Nanobody mutations against a Panagrolaimus C-type lectin domain

The target is a C-type lectin domain-containing protein from Panagrolaimus, possibly just one domain of it: MKSTTTTVTKYPIYANCTHPFIYFEPTHSCYGNWNFTGPMDWTTGEAYCELYGAHLVSIHSYDKQRFLGAMVNIAHNGFWTGAFSNDGGKSWAWSDRTPWDYNPFYSGYPKLHASACGVVWTDGIADLGCNNKVQTICKKSL

The starting nanobody, numbered sequentially along its chain: QVQLVESGGGLVQAGGSLRLSCAASGSIAGAKALGWYRQAPGKQRELVAAIFGDGPPKYADSVKGRFTLSRDNAKNTVYLQMNSLKPEDTAVYYCNVIRGQRYWGQGTQVTVSS

Predicted starting complex, target first:
């Protein structure tokens, strides 16, 4: 008898994701690659995620921002997000082509640089030059 | 500025082989990443094989064991050897190089008939 039940599966949170990705139930997505490849510039980091059928993470809610902030605290480093700007920080987009529908910026950011990409910290993202080497975190939606 | 020109695509029977070449107008030595994407009709472009920095070639799961990525820095050329081709490999294949910024070729069509 298996009709109508909302029984939570007993499998660990990694059951829906393959190595090296970790399942995050609130977004039904797999997250990975932090600490495996070392710091990369933004463009190289995005290409690395794409090899796994993923993209650098996007942020569409405060809950997701808090999740990533916790990852920053655990890893003791920031991560490249998919956030980029081609107009010196005046408008922003996500590399995964999802809408820019939430303001993820840390207080006082963006600083409006000529070439800008978004690094997540504990309380939001900051703009940083895209040629800097930063750890990556990839998101693959299920 | 780097210009990339792909060649070697064509029509091939399932189980066959093709070798794609990508000639670059400038040096590919020191590239942060280089490799191949493909785009099938109605699908998003996907990365198939890449070299990151000085590391070994890496492959998407769908092509592991069948495709081999290599480069010749003296000739500024990137190669993709495609063996045991399947109809699912049918796509436009694009060379991609990341060196300061990302550069794309125009693409070469690969069609695998059953």
């Amino acid at each position: 008898m298996k009709s109508t039940t909302t029984t939570v599966t007993k499998y660990p949170i990694y059951a829906n994701c393959t190595h090296p990705f970790i399942y995050f139930e609130p977004t039904h997505s797999c997250y990975g690659n932090w600490n495996f490849t070392g710091p990369m510039d933004w463009t190289t980091g995005e290409a690395y995620c794409e090899l796994y059928g993923a993209h650098l993470v996007s942020i569409h809610s405060y809950d997701k921002q808090r999740f990533l902030g916790a990852m920053v605290n655990i890893a003791h480093n920031g991560f490249w997000t998919g956030a980029f700007s081609n107009d010196g920080g005046k408008s922003w987009a996500w590399s995964d082509r999802t809408p820019w529908d939430y303001n993820p910026f840390y207080s006082g950011y963006p600083k409006l640089h000529a070439s800008a990409c978004g690094v997540v910290w504990t309380d939001g993202i900051a703009d940083l030059g895209c040629n800097n080497k930063v750890q990556t975190i990839c998101k693959k939606s299920l | 500025q780097v210009q990339l020109v792909e060649s070697g695509g064509g029509l091939v029977q399932a189980g066959g082989s093709l070798r794609l070449s990508c000639a670059a107008s400038g040096s590919i030595a020191g590239a942060k990443a280089l490799g191949w994407y493909r785009q099938a009709p109605g699908k998003q472009r996907e990365l198939v094989a890449a070299i990151f920095g000085d590391g070994p070639p890496k492959y998407a799961d769908s092509v592991k064991g069948r495709f081999t990525l290599s480069r010749d820095n003296a000739k500024n050329t990137v190669y993709l050897q495609m063996n045991s081709l399947k109809p699912e490999d049918t796509a436009v294949y694009y060379c991609n190089v990341i060196r300061g910024q990302r550069y794309w070729g125009q693409g070469t069509q690969v069609t695998v008939s059953s």

None of these binders has been made or assayed, and all structures and outcomes are predictions.

Step 1 makes G30D in CDR1 and K58E in CDR2. The binder's Gly30 has no lasting target contact, while Lys58 rests against the target's Leu51. The variant ranks better and becomes the parent sequence. Glu58 hydrogen-bonds to the target's Tyr52, and Asp30 makes no consistent contact. A carboxylate is a good acceptor for a tyrosine hydroxyl, which may explain the gain, though the mutations are not tested separately.

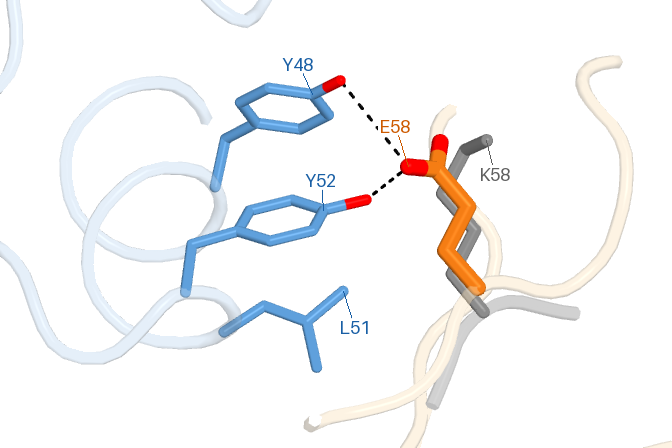
K58E near the target's Tyr48, Leu51 and Tyr52, with the old side chain gray, the new one orange and target residues blue. Only one of the repeated predictions is pictured each time, with dashes for its possible hydrogen bonds; the text follows the consensus of the predictions, so the two can differ.

Step 2 pairs A50R in CDR2 with R102H in CDR3. The binder's Ala50 grazes the target's Leu51, and Arg102 lies against the target's Thr43. The pair underperforms badly in silico and is dropped. No reliable binding pose emerges. Arginine may crowd a space that suits alanine, and histidine lacks the reach of Arg102.

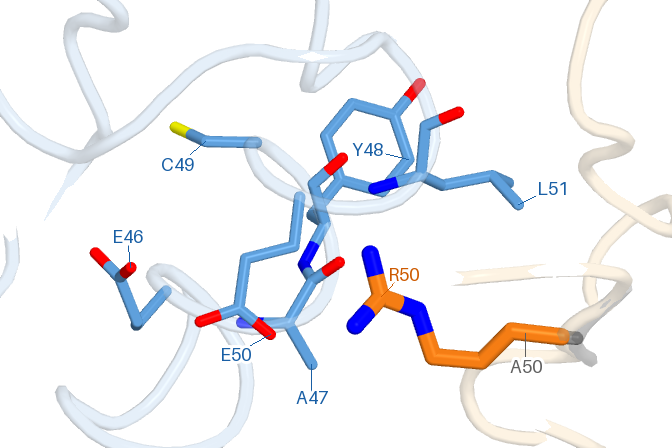
A50R, overlaid on the parent's pose, near the target's Ala47, Glu50 and Leu51.

In step 3, F52D and E58P alter CDR2. The binder's Phe52 covers the target's helical Ala47, Tyr48 and Leu51, and Glu58 bonds to the target's Tyr52. This variant ranks far worse, and its placement is uncertain. Aspartate would bring charge to a largely nonpolar patch, while proline cannot supply the side-chain hydrogen bond.

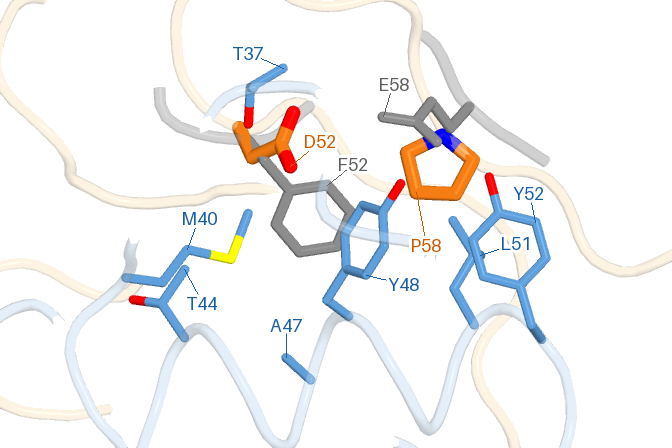
F52D and E58P, overlaid on the parent's pose, near the target's Ala47, Tyr48, Leu51 and Tyr52.

Step 4 combines K32H in CDR1 with E58I. The binder's Lys32 sits near the target's like-charged Lys133, and Glu58 has its bond to the target's Tyr52. The result ranks far worse, with no dependable pose. Histidine should ease the repulsion, so losing the glutamate seems the likelier cause.

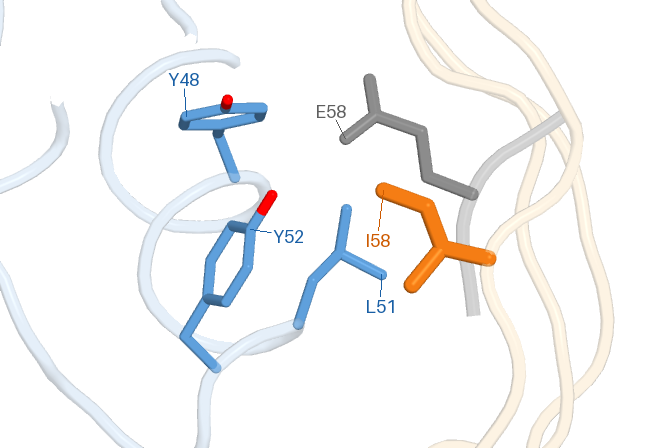
E58I beside the target's Tyr48, Leu51 and Tyr52.

Step 5 changes CDR3 through G100D and R102Y. The binder's Gly100 brushes the target's Asn131, while Arg102 contacts the target's Thr43. The parent sequence outperforms this variant by a wide margin in silico. The mutant has no convincing pose, perhaps because the loop needs glycine's flexibility or arginine's long, charged side chain.

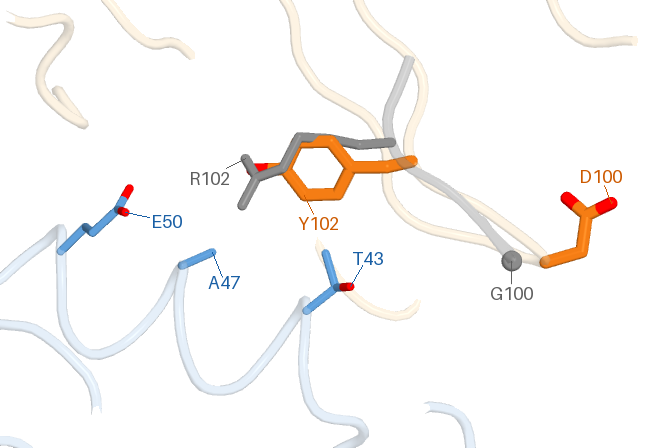
R102Y and G100D, with the target's Thr43, Ala47 and Glu50.

Step 6 introduces K32R and, in CDR2, D54Q. The binder's Lys32 is still near the target's Lys133, and Asp54 has no persistent contact. This pair ranks better and is carried forward. Arg32 packs against the target's Asp41 and forms a salt bridge with it, although Lys133 remains close. Gln54 stays unengaged. Reaching Asp41 plausibly helps, but removing the charge at binder position 54 could also contribute.

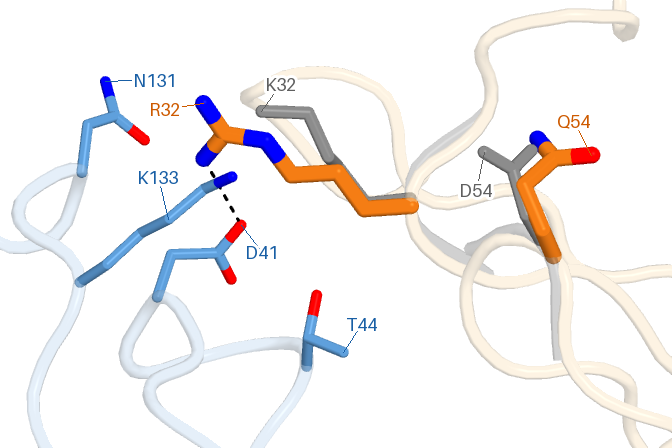
K32R and D54Q, with the target's Asp41, Thr44, Asn131 and Lys133.

Step 7 tries F52Y and G100A, at the binder ring covering the target's Ala47, Tyr48 and Leu51 and the glycine skimming its Asn131. The design ranks far worse and cannot be placed reliably. Both additions are small, suggesting little tolerance for either a hydroxyl on the ring or a methyl in the loop.

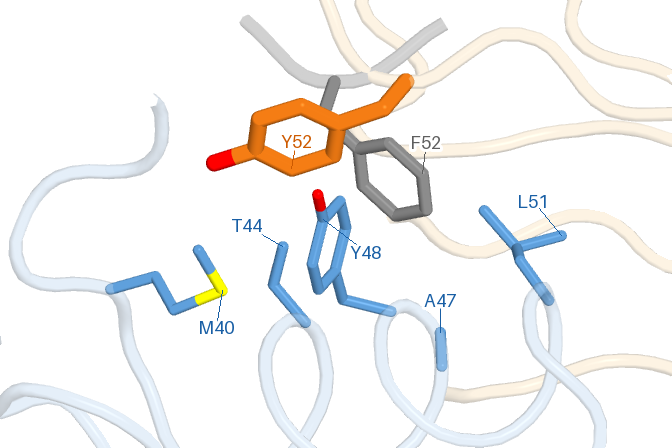
F52Y near the target's Met40, Thr44, Ala47, Tyr48 and Leu51.

With E58V and G100L, step 8 replaces the binder's contacts to the target's Tyr52 and Asn131 with hydrophobic residues. It underperforms heavily in silico, leaving the pose unresolved. Valine cannot accept the tyrosine's hydrogen bond, and leucine may restrict or crowd CDR3.

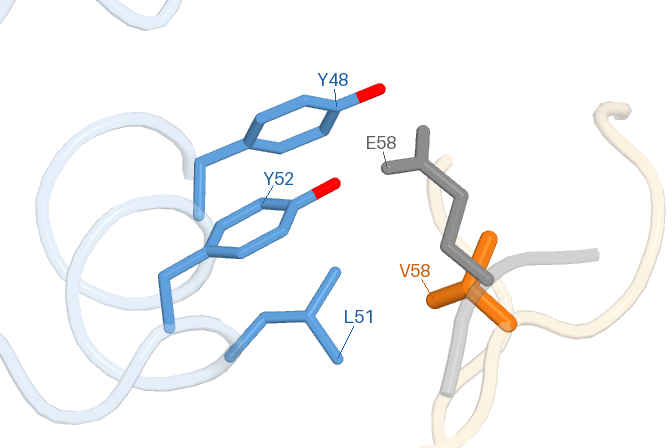
E58V beside the target's Tyr48, Leu51 and Tyr52.

Step 9 makes A50I and R102W, where the binder lightly touches the target's Leu51 and leans on its Thr43. The variant ranks far worse, without a trustworthy pose. As in step 2, position 50 grows and Arg102 is lost, so crowding and loss of the arginine remain inseparable explanations.

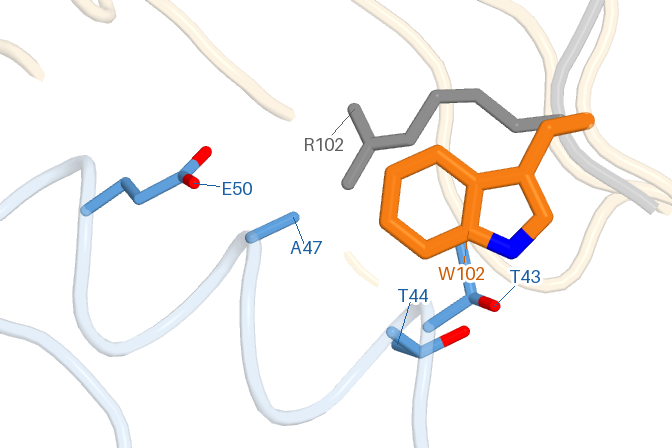
R102W, overlaid on the parent's pose, near the target's Thr43, Thr44, Ala47 and Glu50.

Step 10 joins E58I with G100S, again changing the binder residues that meet the target's Tyr52 and Asn131. This combination also ranks far worse, and no clear pose is found. Isoleucine gives up the hydrogen bond, and even serine may limit the backbone shapes open to glycine.

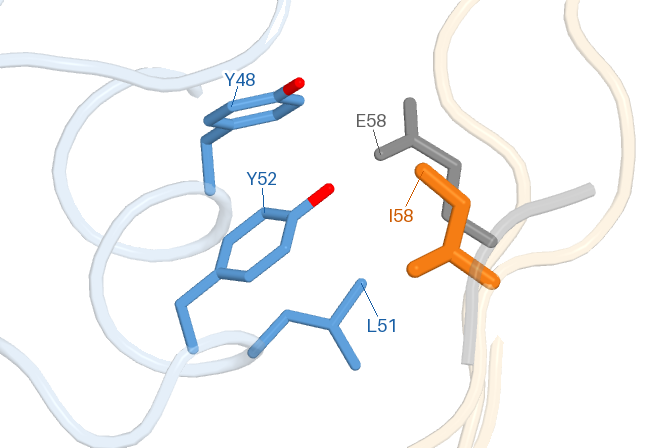
E58I near the target's Tyr48, Leu51 and Tyr52.

Step 11 brings F52V and, in CDR3, I98K. The binder's Phe52 lies across the target's Ala47, Tyr48 and Leu51, and Ile98 sits against the target's Thr43. In silico the pair underperforms sharply, with no settled pose. Valine probably covers too little of the helix, and lysine puts a charge where a nonpolar side chain packs.

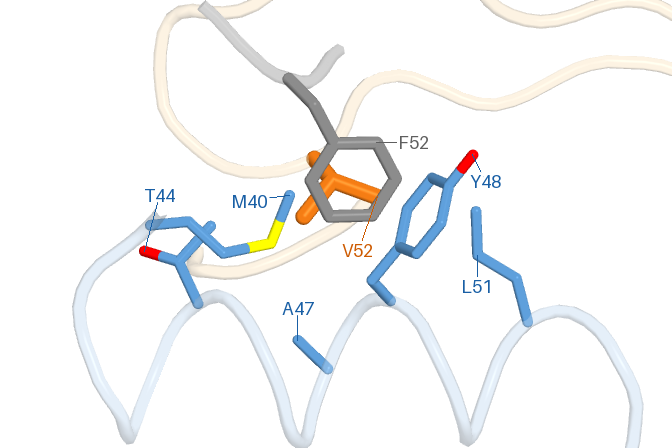
F52V facing the target's Met40, Thr44, Ala47, Tyr48 and Leu51.

Step 12 combines F52Y and E58M, at the binder residues that engage the target's helix from Ala47 to Tyr52. It ranks far worse and lacks a credible pose. Methionine approximates glutamate's length but accepts hydrogen bonds poorly, so shape alone may be insufficient. The ring's added hydroxyl could equally be responsible.

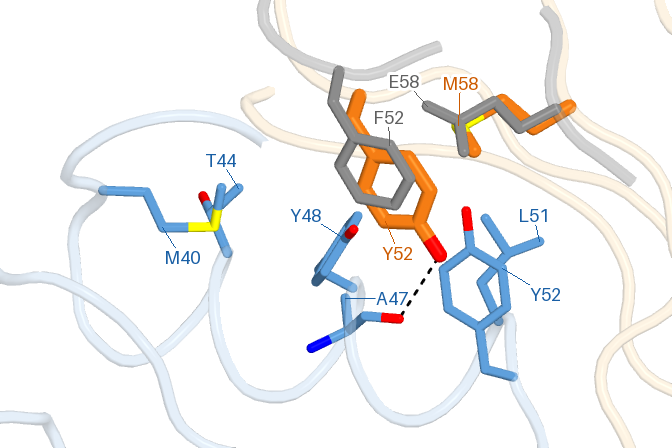
F52Y and E58M near the target's Ala47, Tyr48, Leu51 and Tyr52.

In step 13, E58Y and R102T replace the binder's partners for the target's Tyr52 and Thr43. The outcome is a far worse ranking, with the binding position undetermined. Tyrosine can hydrogen-bond but is bulkier than glutamate and uncharged, and threonine may be too short to stand in for arginine.

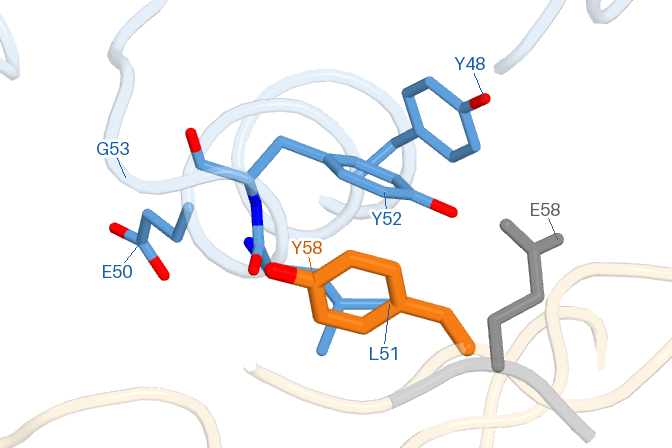
E58Y, overlaid on the parent's pose, near the target's Tyr48, Leu51 and Tyr52.

Step 14 makes A33G in CDR1 and Y59I in CDR2. The binder's Ala33 and Tyr59 only graze the target's Thr44 and Leu51, respectively. The variant ranks far worse. Gly33 loses its contact and Ile59 keeps a faint one, while the binder's Glu58 gains packing against the target's Leu51 and Arg102 a salt bridge to the target's Glu50. These contacts do not explain the drop; the replaced residues may support the nanobody's own structure.

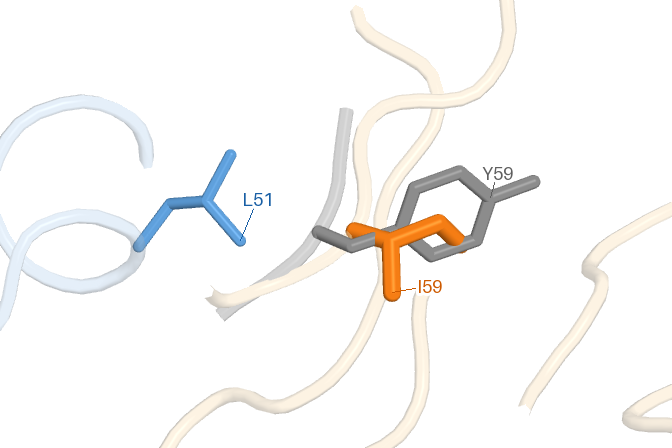
Y59I beside the target's Leu51.

Step 15 makes the conservative mutations F52L and R102K, at the binder's contacts with the target's Ala47, Tyr48 and Leu51 and with its Thr43. The design underperforms severely in silico, and its pose is unreliable. Hydrophobicity and charge are preserved, so the flat shape of the ring or of the guanidinium group probably matters.

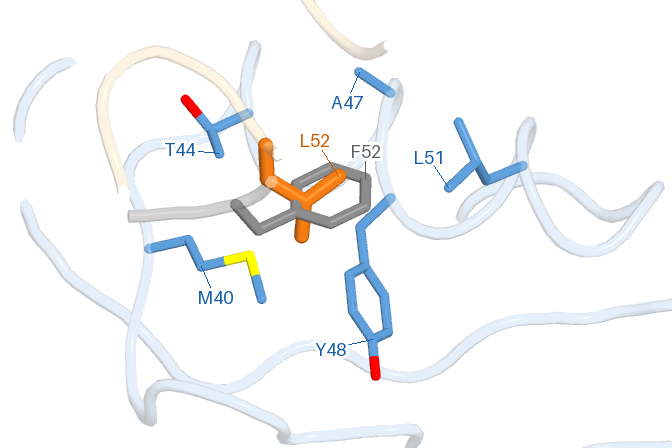
F52L near the target's Met40, Thr44, Ala47, Tyr48 and Leu51.

Step 16 pairs R32N with R99L in CDR3. The binder's Arg32 forms a salt bridge to the target's Asp41 but lies near its Lys133, and Arg99 has no regular contact. The variant outperforms the parent sequence in silico and replaces it. Asn32 hydrogen-bonds to Asp41, Leu99 makes no lasting contact, and the binder's Phe52 now also packs against the target's Thr44. A neutral amide may satisfy Asp41 without repelling Lys133, though R99L could share the credit.

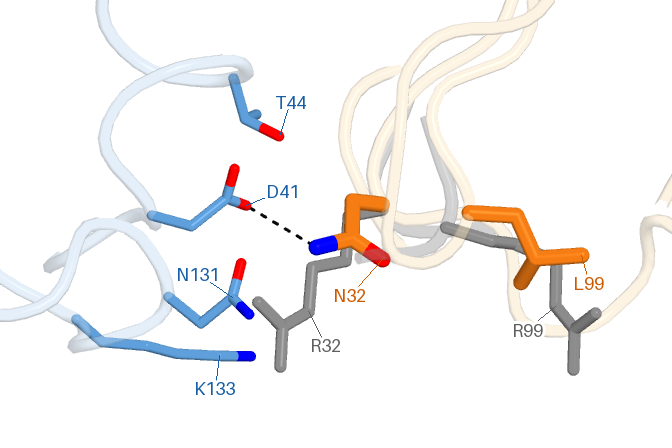
R32N and R99L, with the target's Asp41, Thr44, Asn131 and Lys133.

Step 17 restores the starting lysines through N32K and E58K. The binder's Asn32 bonds to the target's Asp41, and Glu58 by now bonds to both the target's Tyr48 and Tyr52. The reversion ranks far worse. Lys32 forms a salt bridge to Asp41, but Lys58 only rests on the target's Leu51. The binder's Arg102 gains a salt bridge to the target's Glu50, while its Leu47 leaves the target's Ala47 and its Phe52 leaves the target's Met40 and Thr44. The salt bridges apparently cannot offset the lost hydrogen bonds and packing.

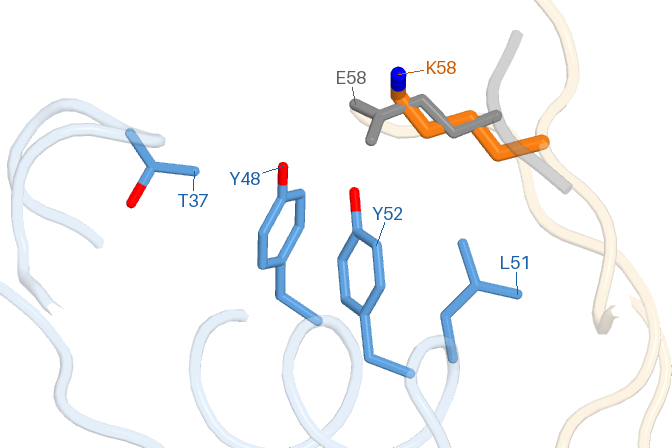
E58K near the target's Thr37, Tyr48, Leu51 and Tyr52.

The best design comes from step 16 and carries G30D, K32N, D54Q, K58E and R99L. It ranks far better than the start, with moderate confidence in its predicted interface: QVQLVESGGGLVQAGGSLRLSCAASGSIADANALGWYRQAPGKQRELVAAIFGQGPPEYADSVKGRFTLSRDNAKNTVYLQMNSLKPEDTAVYYCNVILGQRYWGQGTQVTVSS

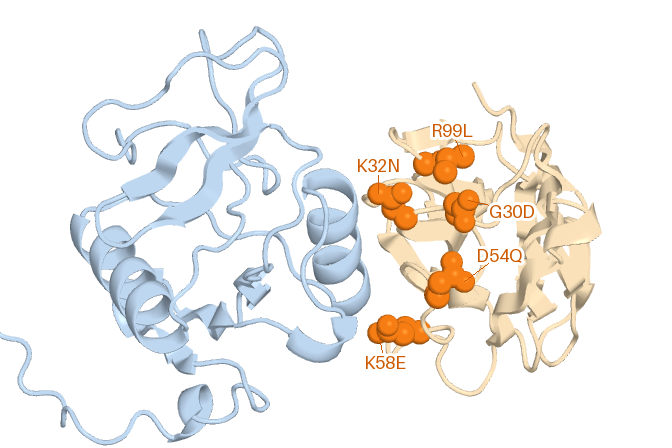
The final complex, with the target pale blue, the binder pale orange and side chains that differ from the start as orange spheres.

The predictions favor nonpolar cover for the target's helical face, with hydrogen bonds around it. The binder's Phe52 spans the target's Met40, Thr44, Ala47, Tyr48 and Leu51, helped by framework Leu47. Glutamate at binder position 58 suits the target's Tyr48 and Tyr52, and a neutral donor such as Asn32 suits its Asp41. The binder's Ile98 and Arg102 pack against the target's Thr43. Framework Tyr37 hydrogen-bonds to the target's Glu50, though neither it nor Leu47 is varied here.

Since every step pairs mutations, individual effects remain inferred. On that basis, the predictions argue against replacing the binder's Phe52, Glu58, Ile98 or Arg102, enlarging Ala50 or Gly100, or changing Ala33 and Tyr59 together. They also discourage trading packing and hydrogen bonds for extra salt bridges.